User: Which surface of the target, a DUF3892 domain-containing protein from Leucobacter, does this nanobody cover?
Target: MMSIEITHVRYGSTPKSEQTISQVQWRDTASNASGEMGKHALIVWLESQKGAAFVGDGAARSSVDVVQASPKYVRARGSAAGAATLTELPEF
Starting nanobody: EVQLQASGGGLVQAGGSLRLSCAASGSISSDTTRAWYRQSPGKERELVAKSVGEMKAYADSVKGRFTISNDAAKNTVDLQMNSLKPEDTAVYYCNAELSLSYYDGSSEYNVWGQGTQVTVSS

Predicted structure:
């Protein structure tokens, strides 16, 4: 239903990795409105299956999925060479 | 059928604050998209703020000044508007994107409230 692009990340600890992302900035692709949210809120929203999150554009575009670990985290998953990742995003 | 009623508009001087409320006449789930839009004369309606559960998004022109929130006790979605500017003068409309349960949630329809006028004097 709702699609968002993740545009920036914030890390809560070291080392900087998918597991240590604590917050994201995002943009609603339909309306171009933007927001911030914590990792937990993003995970809850993705698991609700009422929307989708992405990083990158065009052929490099990757889906953002929840990794079922302890604790849970998010990961960009793309199939193309040079697929976009969350850790490449600028920090805020 | 759900109906929305917006309230809280008025006249305020620049730098002032207003709080708009959007009451719903029926039960709306917390994961329903709720939004505030505004329209100035001669301009197209534009999104101001959107809420989906805990996710909140804002137009660039209002970020840092406006806050959308749910008030479950009153069954409202509110828009707290601070540091108001003359450019915020508009009719404000609230909106909900509802799913038709008859169509298994794949069909959506929008419900709009009546507008409430906000006028910010310089």
């Amino acid at each position: 239903m709702m699609s968002i692009e993740i545009t920036h990340v914030r890390y809560g600890s070291t080392p900087k990795s998918e597991q240590t992302i604590s917050q994201v900035q995002w943009r609603d692709t339909a309306s171009n409105a933007s927001g911030e949210m914590g990792k937990h809120a993003l995970i809850v929203w993705l698991e609700s299956q009422k929307g989708a999150a992405f990083v990158g554009d065009g052929a490099a575009r990757s889906s953002v999925d929840v990794v079922q670990a302890s604790p849970k985290y998010v990961r960009a998953r793309g199939s193309a060479a040079g697929a976009a990742t969350l850790t490449e995003l600028p920090e805020f | 059928e759900v109906q929305l009623q917006a309230s809280g508009g008025g006249l305020v001087q620049a730098g002032g604050s207003l709080r708009l409320s959007c009451a719903a006449s029926g039960s709306i789930s917390s994961d329903t998209t709720r939004a505030w839009y505004r329209q100035s004369p001669g301009k197209e309606r534009e999104l101001v703020a959107k809420s989906v559960g805990e996710m909140k998004a804002y137009a660039d022109s209002v970020k840092g000044r406006f806050t959308i929130s749910n008030d479950a006790a009153k069954n409202t979605v509110d828009l707290q508007m601070n540091s108001l500017k003359p450019e915020d003068t508009a009719v404000y409309y609230c909106n909900a994107e509802l799913s038709l349960s008859y169509y298994d949630g794949s069909s959506e329809y929008n419900v709009w409230g009546q507008g409430t006028q906000v006028t910010v004097s310089s």

Reply: Numbering each chain sequentially, it covers target strand residues M2, I4, W26, D28, S34 and M37, helix residue W45, and loop residues A33 and K50. Nothing here is measured in a lab: the structures and the effects of mutations are all computed predictions.

User: Binder T33, in CDR1, has no steady contact with the target. Does T33I leave binding intact?

Reply: Yes, and it improves predicted binding, so this variant becomes the current lead. I33 makes no steady contact either, so the contacts don't explain the gain.

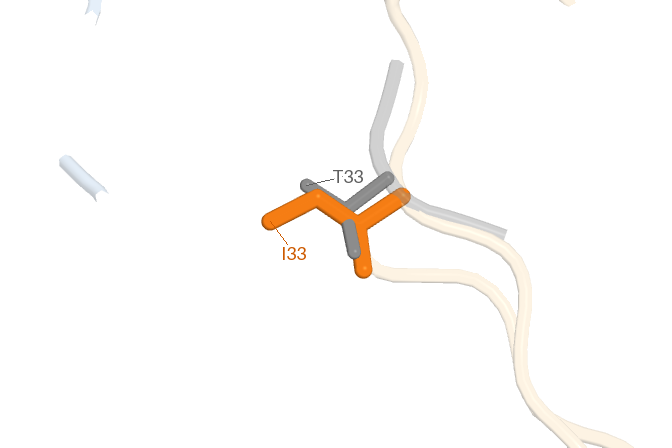
T33I with no target residue near enough to draw; close-ups show old side chains in gray, new ones in orange and target residues in blue. Throughout, dashed lines are the polar contacts of just the one model drawn; the text goes by what most predictions agree on, which may be fewer bonds.

User: Binder M55, in CDR2, rests against target I4, W26, M37 and W45. Does M55I retain less affinity than the current lead?

Reply: Yes, far less is predicted, and no reliable complex emerges. Isoleucine is hydrophobic too, but it is shorter and branches beside the backbone, so it probably fits this cluster poorly.

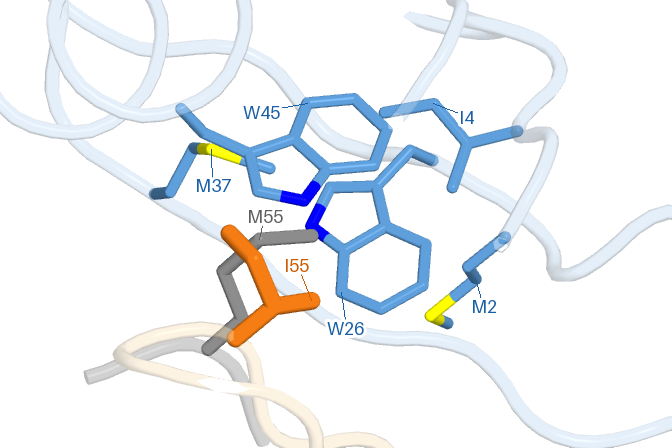
M55I with target M2, I4, W26, M37 and W45.

User: Binder A57, also in CDR2, sits against target W26, A33 and S34. Would A57S bind better or worse?

Reply: Much worse, by prediction, with no trustworthy placement on the target. The spot may be too snug and nonpolar for even an added hydroxyl.

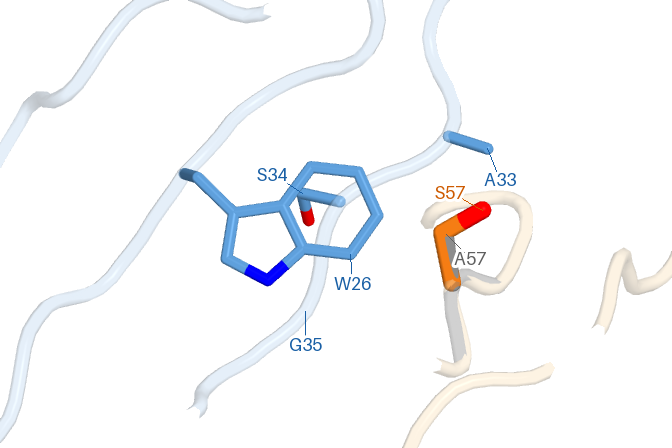
A57S laid onto the earlier pose, with target W26, A33, S34 and G35.

User: Binder K56 only grazes target W26, S34, G35 and E36. Say whether K56T raises binding.

Reply: It doesn't; it lowers predicted binding. T56 grazes the same residues, leaving the cause unclear. Lysine's charge may suit the nearby target E36.

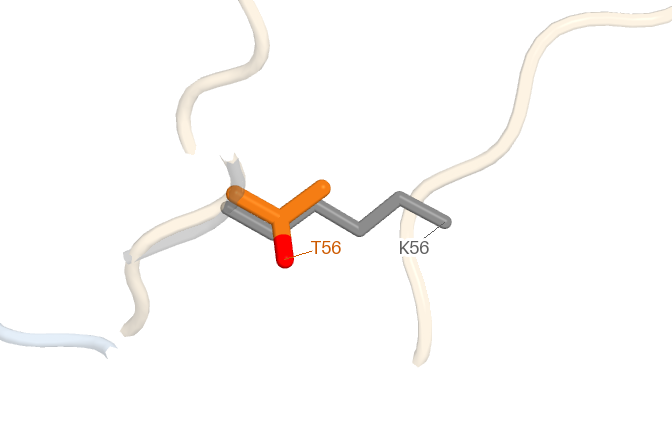
K56T, with no target residue close enough to show.

User: Binder D31, in CDR1, lies against target K50 and forms a salt bridge with it. Would D31M compromise the hold?

Reply: Yes, severely in the prediction, which finds no convincing pose. Methionine cannot pair with lysine's positive charge, a likely reason for the loss.

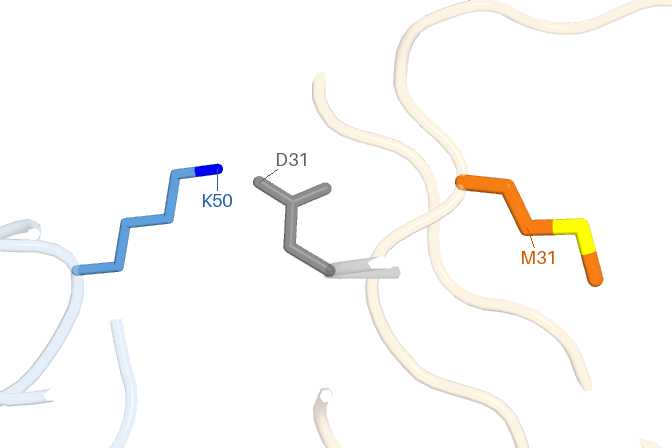
D31M overlaid on the earlier pose, with target K50.

User: The binder's own K50, in CDR2, touches target M2 and forms a salt bridge with target D28. Does K50P leave binding intact?

Reply: No, it greatly impairs predicted binding, and the complex becomes uncertain. Proline removes the charge and may also distort the backbone; either could be responsible.

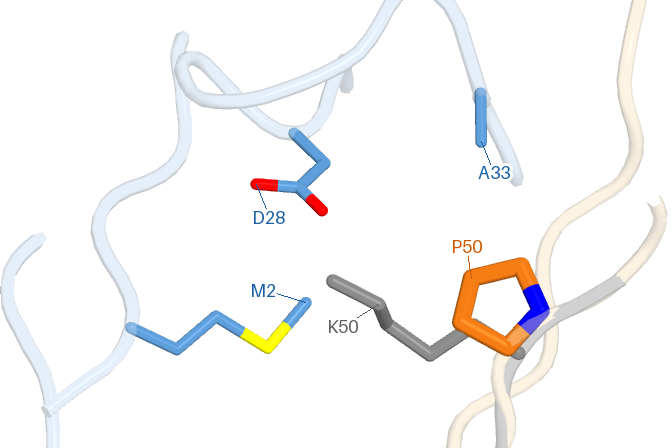
Binder K50P overlaid on the earlier pose, with target M2, D28 and A33.

User: Does A57Q, replacing the binder alanine against target W26, A33 and S34, retain less affinity?

Reply: Yes, it is expected to retain much less, with no dependable pose. Glutamine probably needs more room than the methyl group's niche offers.

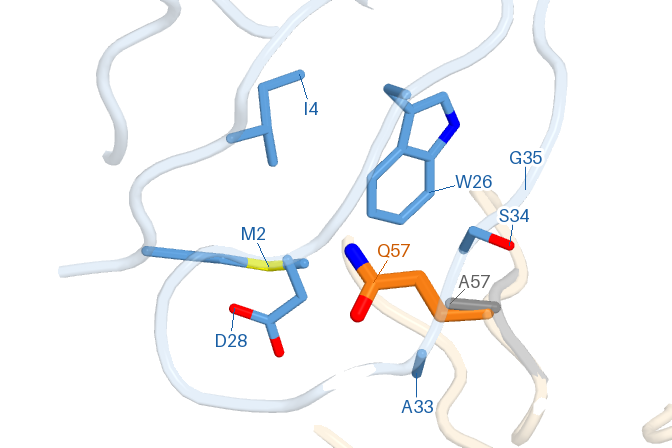
A57Q laid onto the earlier pose, with target residues including W26, A33 and S34.

User: In the current lead, binder V52 of CDR2 just brushes target M2. Would V52T bind better or worse?

Reply: Neither; the prediction is about the same, and valine stays. T52 brushes target M2 and W45. Threonine is about valine's size, so it probably reaches too little of the target to matter.

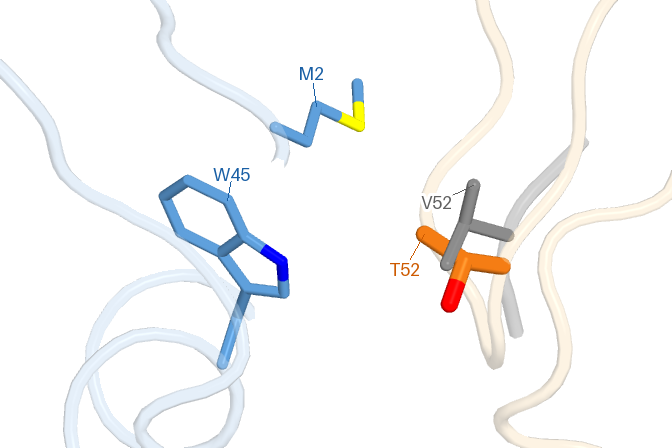
V52T with target M2 and W45.

User: Binder Y58, in CDR2, makes a backbone-to-backbone hydrogen bond with target S34. Say whether Y58V raises binding.

Reply: It doesn't; computed binding is flat, and tyrosine stays. V58 keeps the bond, which needs no side-chain atoms.

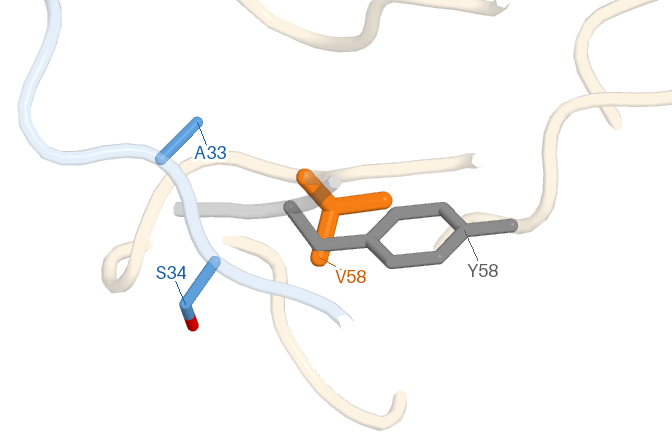
Y58V with target A33 and S34.

User: Binder S106, in CDR3, makes no lasting target contact. Would S106T compromise the hold?

Reply: Unlikely; the predicted hold stays the same, and the mutation isn't kept. T106 also stays clear of the target, so its extra methyl presumably has nothing to engage.

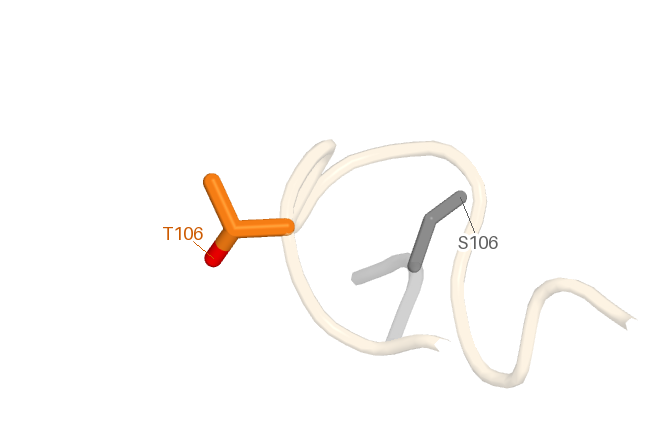
S106T with the old binder laid onto the new pose and no target residue within drawing range.

User: Does M55V, at the binder position nestled among target I4, W26, M37 and W45, leave binding intact?

Reply: No, predicted binding falls sharply, and no credible complex forms. Valine shares isoleucine's early branch and is smaller still, so it probably leaves the pocket unfilled.

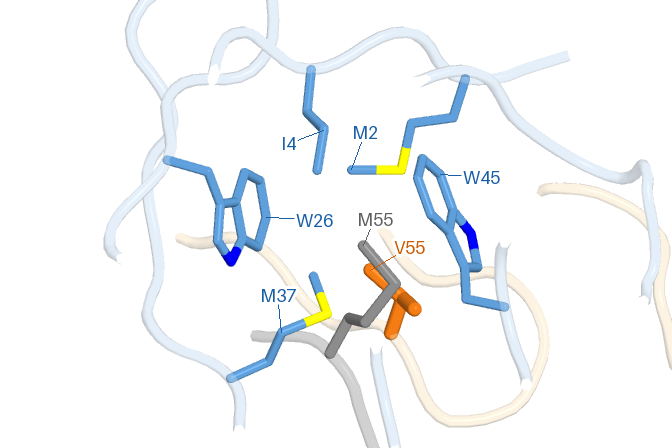
M55V with target M2, I4, W26, M37 and W45.

User: Does M55L, replacing that same methionine and its contacts, retain less affinity?

Reply: Yes, it is predicted to retain less, though the loss is milder than with isoleucine or valine. L55 still meets target W26, M37 and W45 but misses I4. Branching farther out seems easier to accommodate, while methionine's flexible length apparently fills the pocket best.

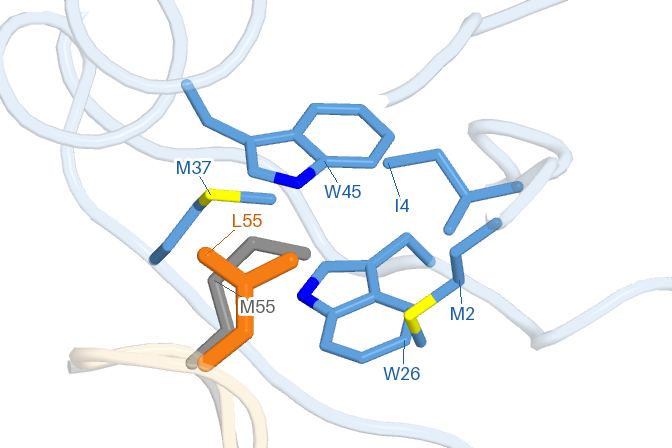
M55L with target M2, I4, W26, M37 and W45.

User: Binder Y58 holds target S34 through its backbone. Would Y58L bind better or worse?

Reply: Neither; it is modelled as about equal, so the current lead stands. L58 keeps the hydrogen bond, again suggesting that the ring contributes little.

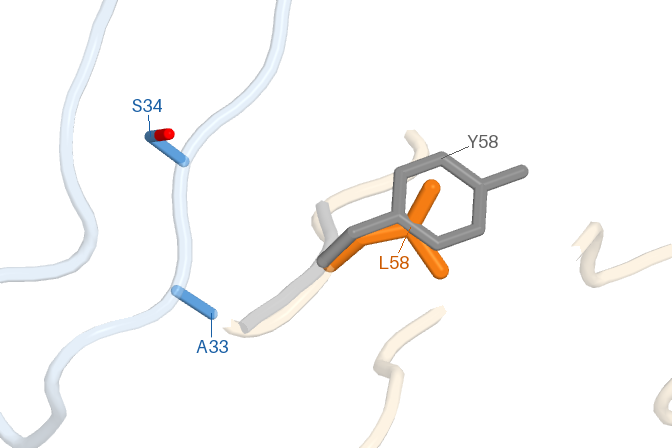
Y58L with target A33 and S34.

User: Binder V52 has only its glancing contact with target M2. Say whether V52Q raises binding.

Reply: It does in the prediction, and T33I/V52Q becomes the current lead. Q52 presses against target M2 and K50, and hydrogen-bonds to target W45 and the backbone of target K50. Glutamine's longer chain and terminal amide probably reach partners that valine and threonine cannot.

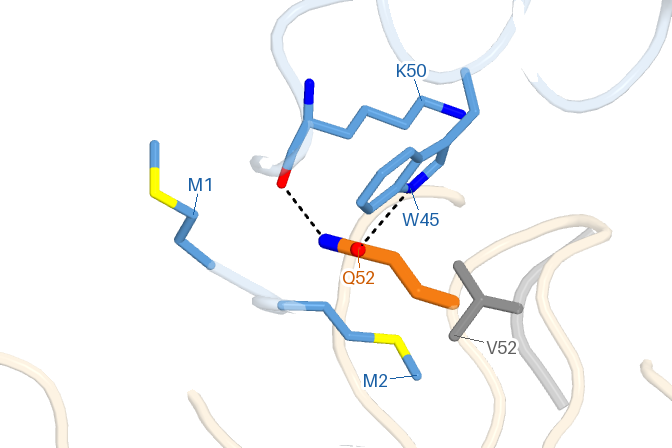
V52Q with target M1, M2, W45 and K50.

User: Would A57W, at the binder alanine facing target W26, A33 and S34, compromise the hold?

Reply: Yes, the modelled hold is far weaker, with no reliable pose. A nonpolar ring fares as badly as the polar replacements, which points to lack of space.

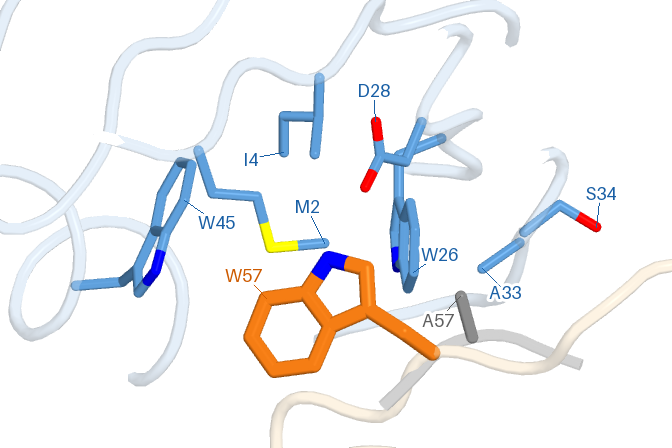
A57W with target residues including W26, A33, S34 and W45.

User: In the current lead, binder I33 now leans on target M2. Does I33M leave binding intact?

Reply: No, it heavily impairs predicted binding. M33 still contacts target M2, but binder Q52 loses its packing there, as does binder framework residue K63 against target S34. The longer side chain may unsettle its neighbors.

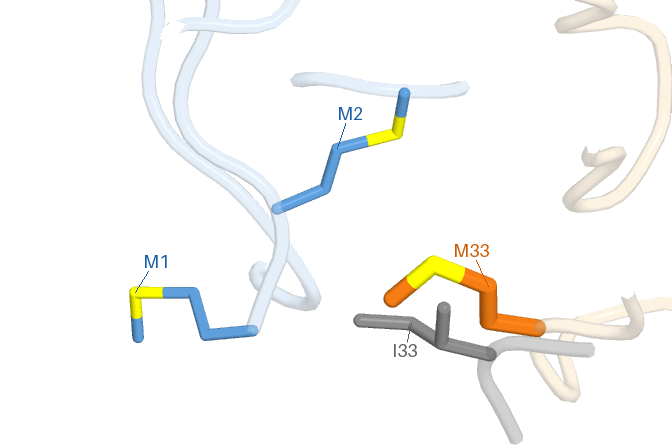
I33M with target M1 and M2.

User: Does I33L, at that same binder contact with target M2, retain less affinity?

Reply: Yes, less is predicted. L33 only skims target M2, and binder Q52 again loses its packing on it. Binder L47 gains contact with target S31, and binder E97 a hydrogen bond to target M1's backbone, but these apparently don't compensate. Isoleucine's shape may let positions 33 and 52 share M2.

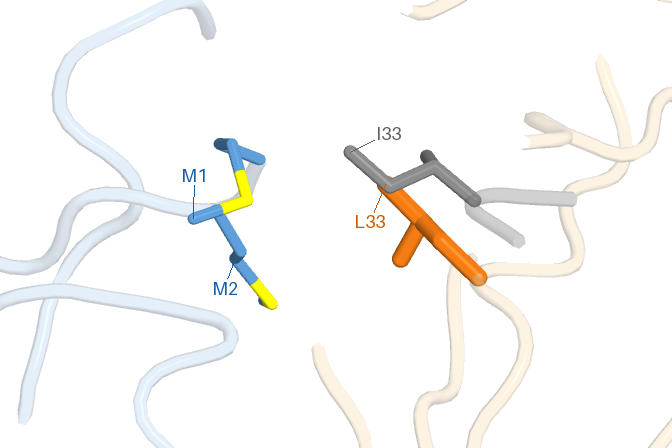
I33L with target M1 and M2.

User: Would Y58F, at the binder residue whose backbone bonds to target S34, bind better or worse?

Reply: Neither; predicted binding is about level, and tyrosine remains. The backbone bond persists, binder E97 gains a hydrogen bond to target M1's backbone, and binder K63 stops packing against target S34. The hydroxyl seems dispensable.

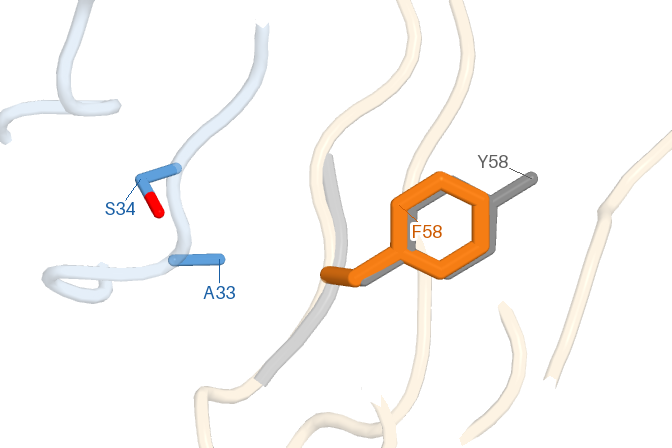
Y58F with target A33 and S34.

User: Which design comes out best overall?

Reply: T33I/V52Q, which is predicted to bind far better than the starting nanobody, though its modelled interface is only moderately confident.
Final sequence: EVQLQASGGGLVQAGGSLRLSCAASGSISSDTIRAWYRQSPGKERELVAKSQGEMKAYADSVKGRFTISNDAAKNTVDLQMNSLKPEDTAVYYCNAELSLSYYDGSSEYNVWGQGTQVTVSS

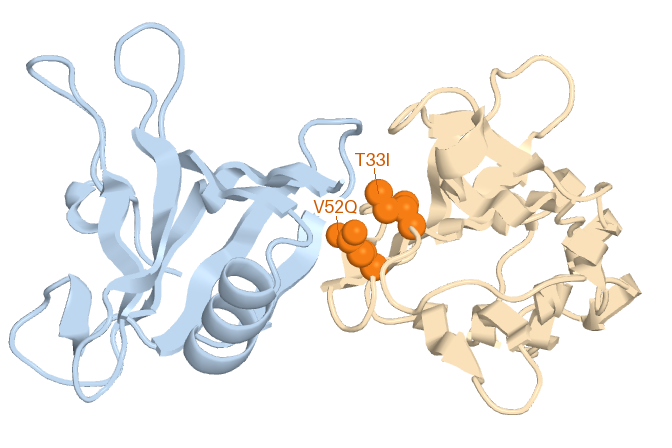
The final complex, with the target pale blue, the binder pale orange and the T33I/V52Q side chains as orange spheres.

User: What does this target want from a binder?

Reply: The predictions favor a long, unbranched hydrophobic side chain at binder position 55, with methionine filling the pocket of target I4, W26, M37 and W45, and a small alanine at 57 against target W26. They favor glutamine at 52, hydrogen-bonding to target W45 and K50, and isoleucine at 33 beside target M2.

They also favor keeping the binder's charges: K50 opposite target D28, K56 near target E36, and D31 against target K50, although that last salt bridge is absent from the final model. Binder position 58 works through its backbone and accepts all the hydrophobic replacements tried.

The changes to avoid, by these predictions, are branched residues at 55, anything larger than alanine at 57, methionine or leucine at 33, methionine at 31, proline at 50 and threonine at 56.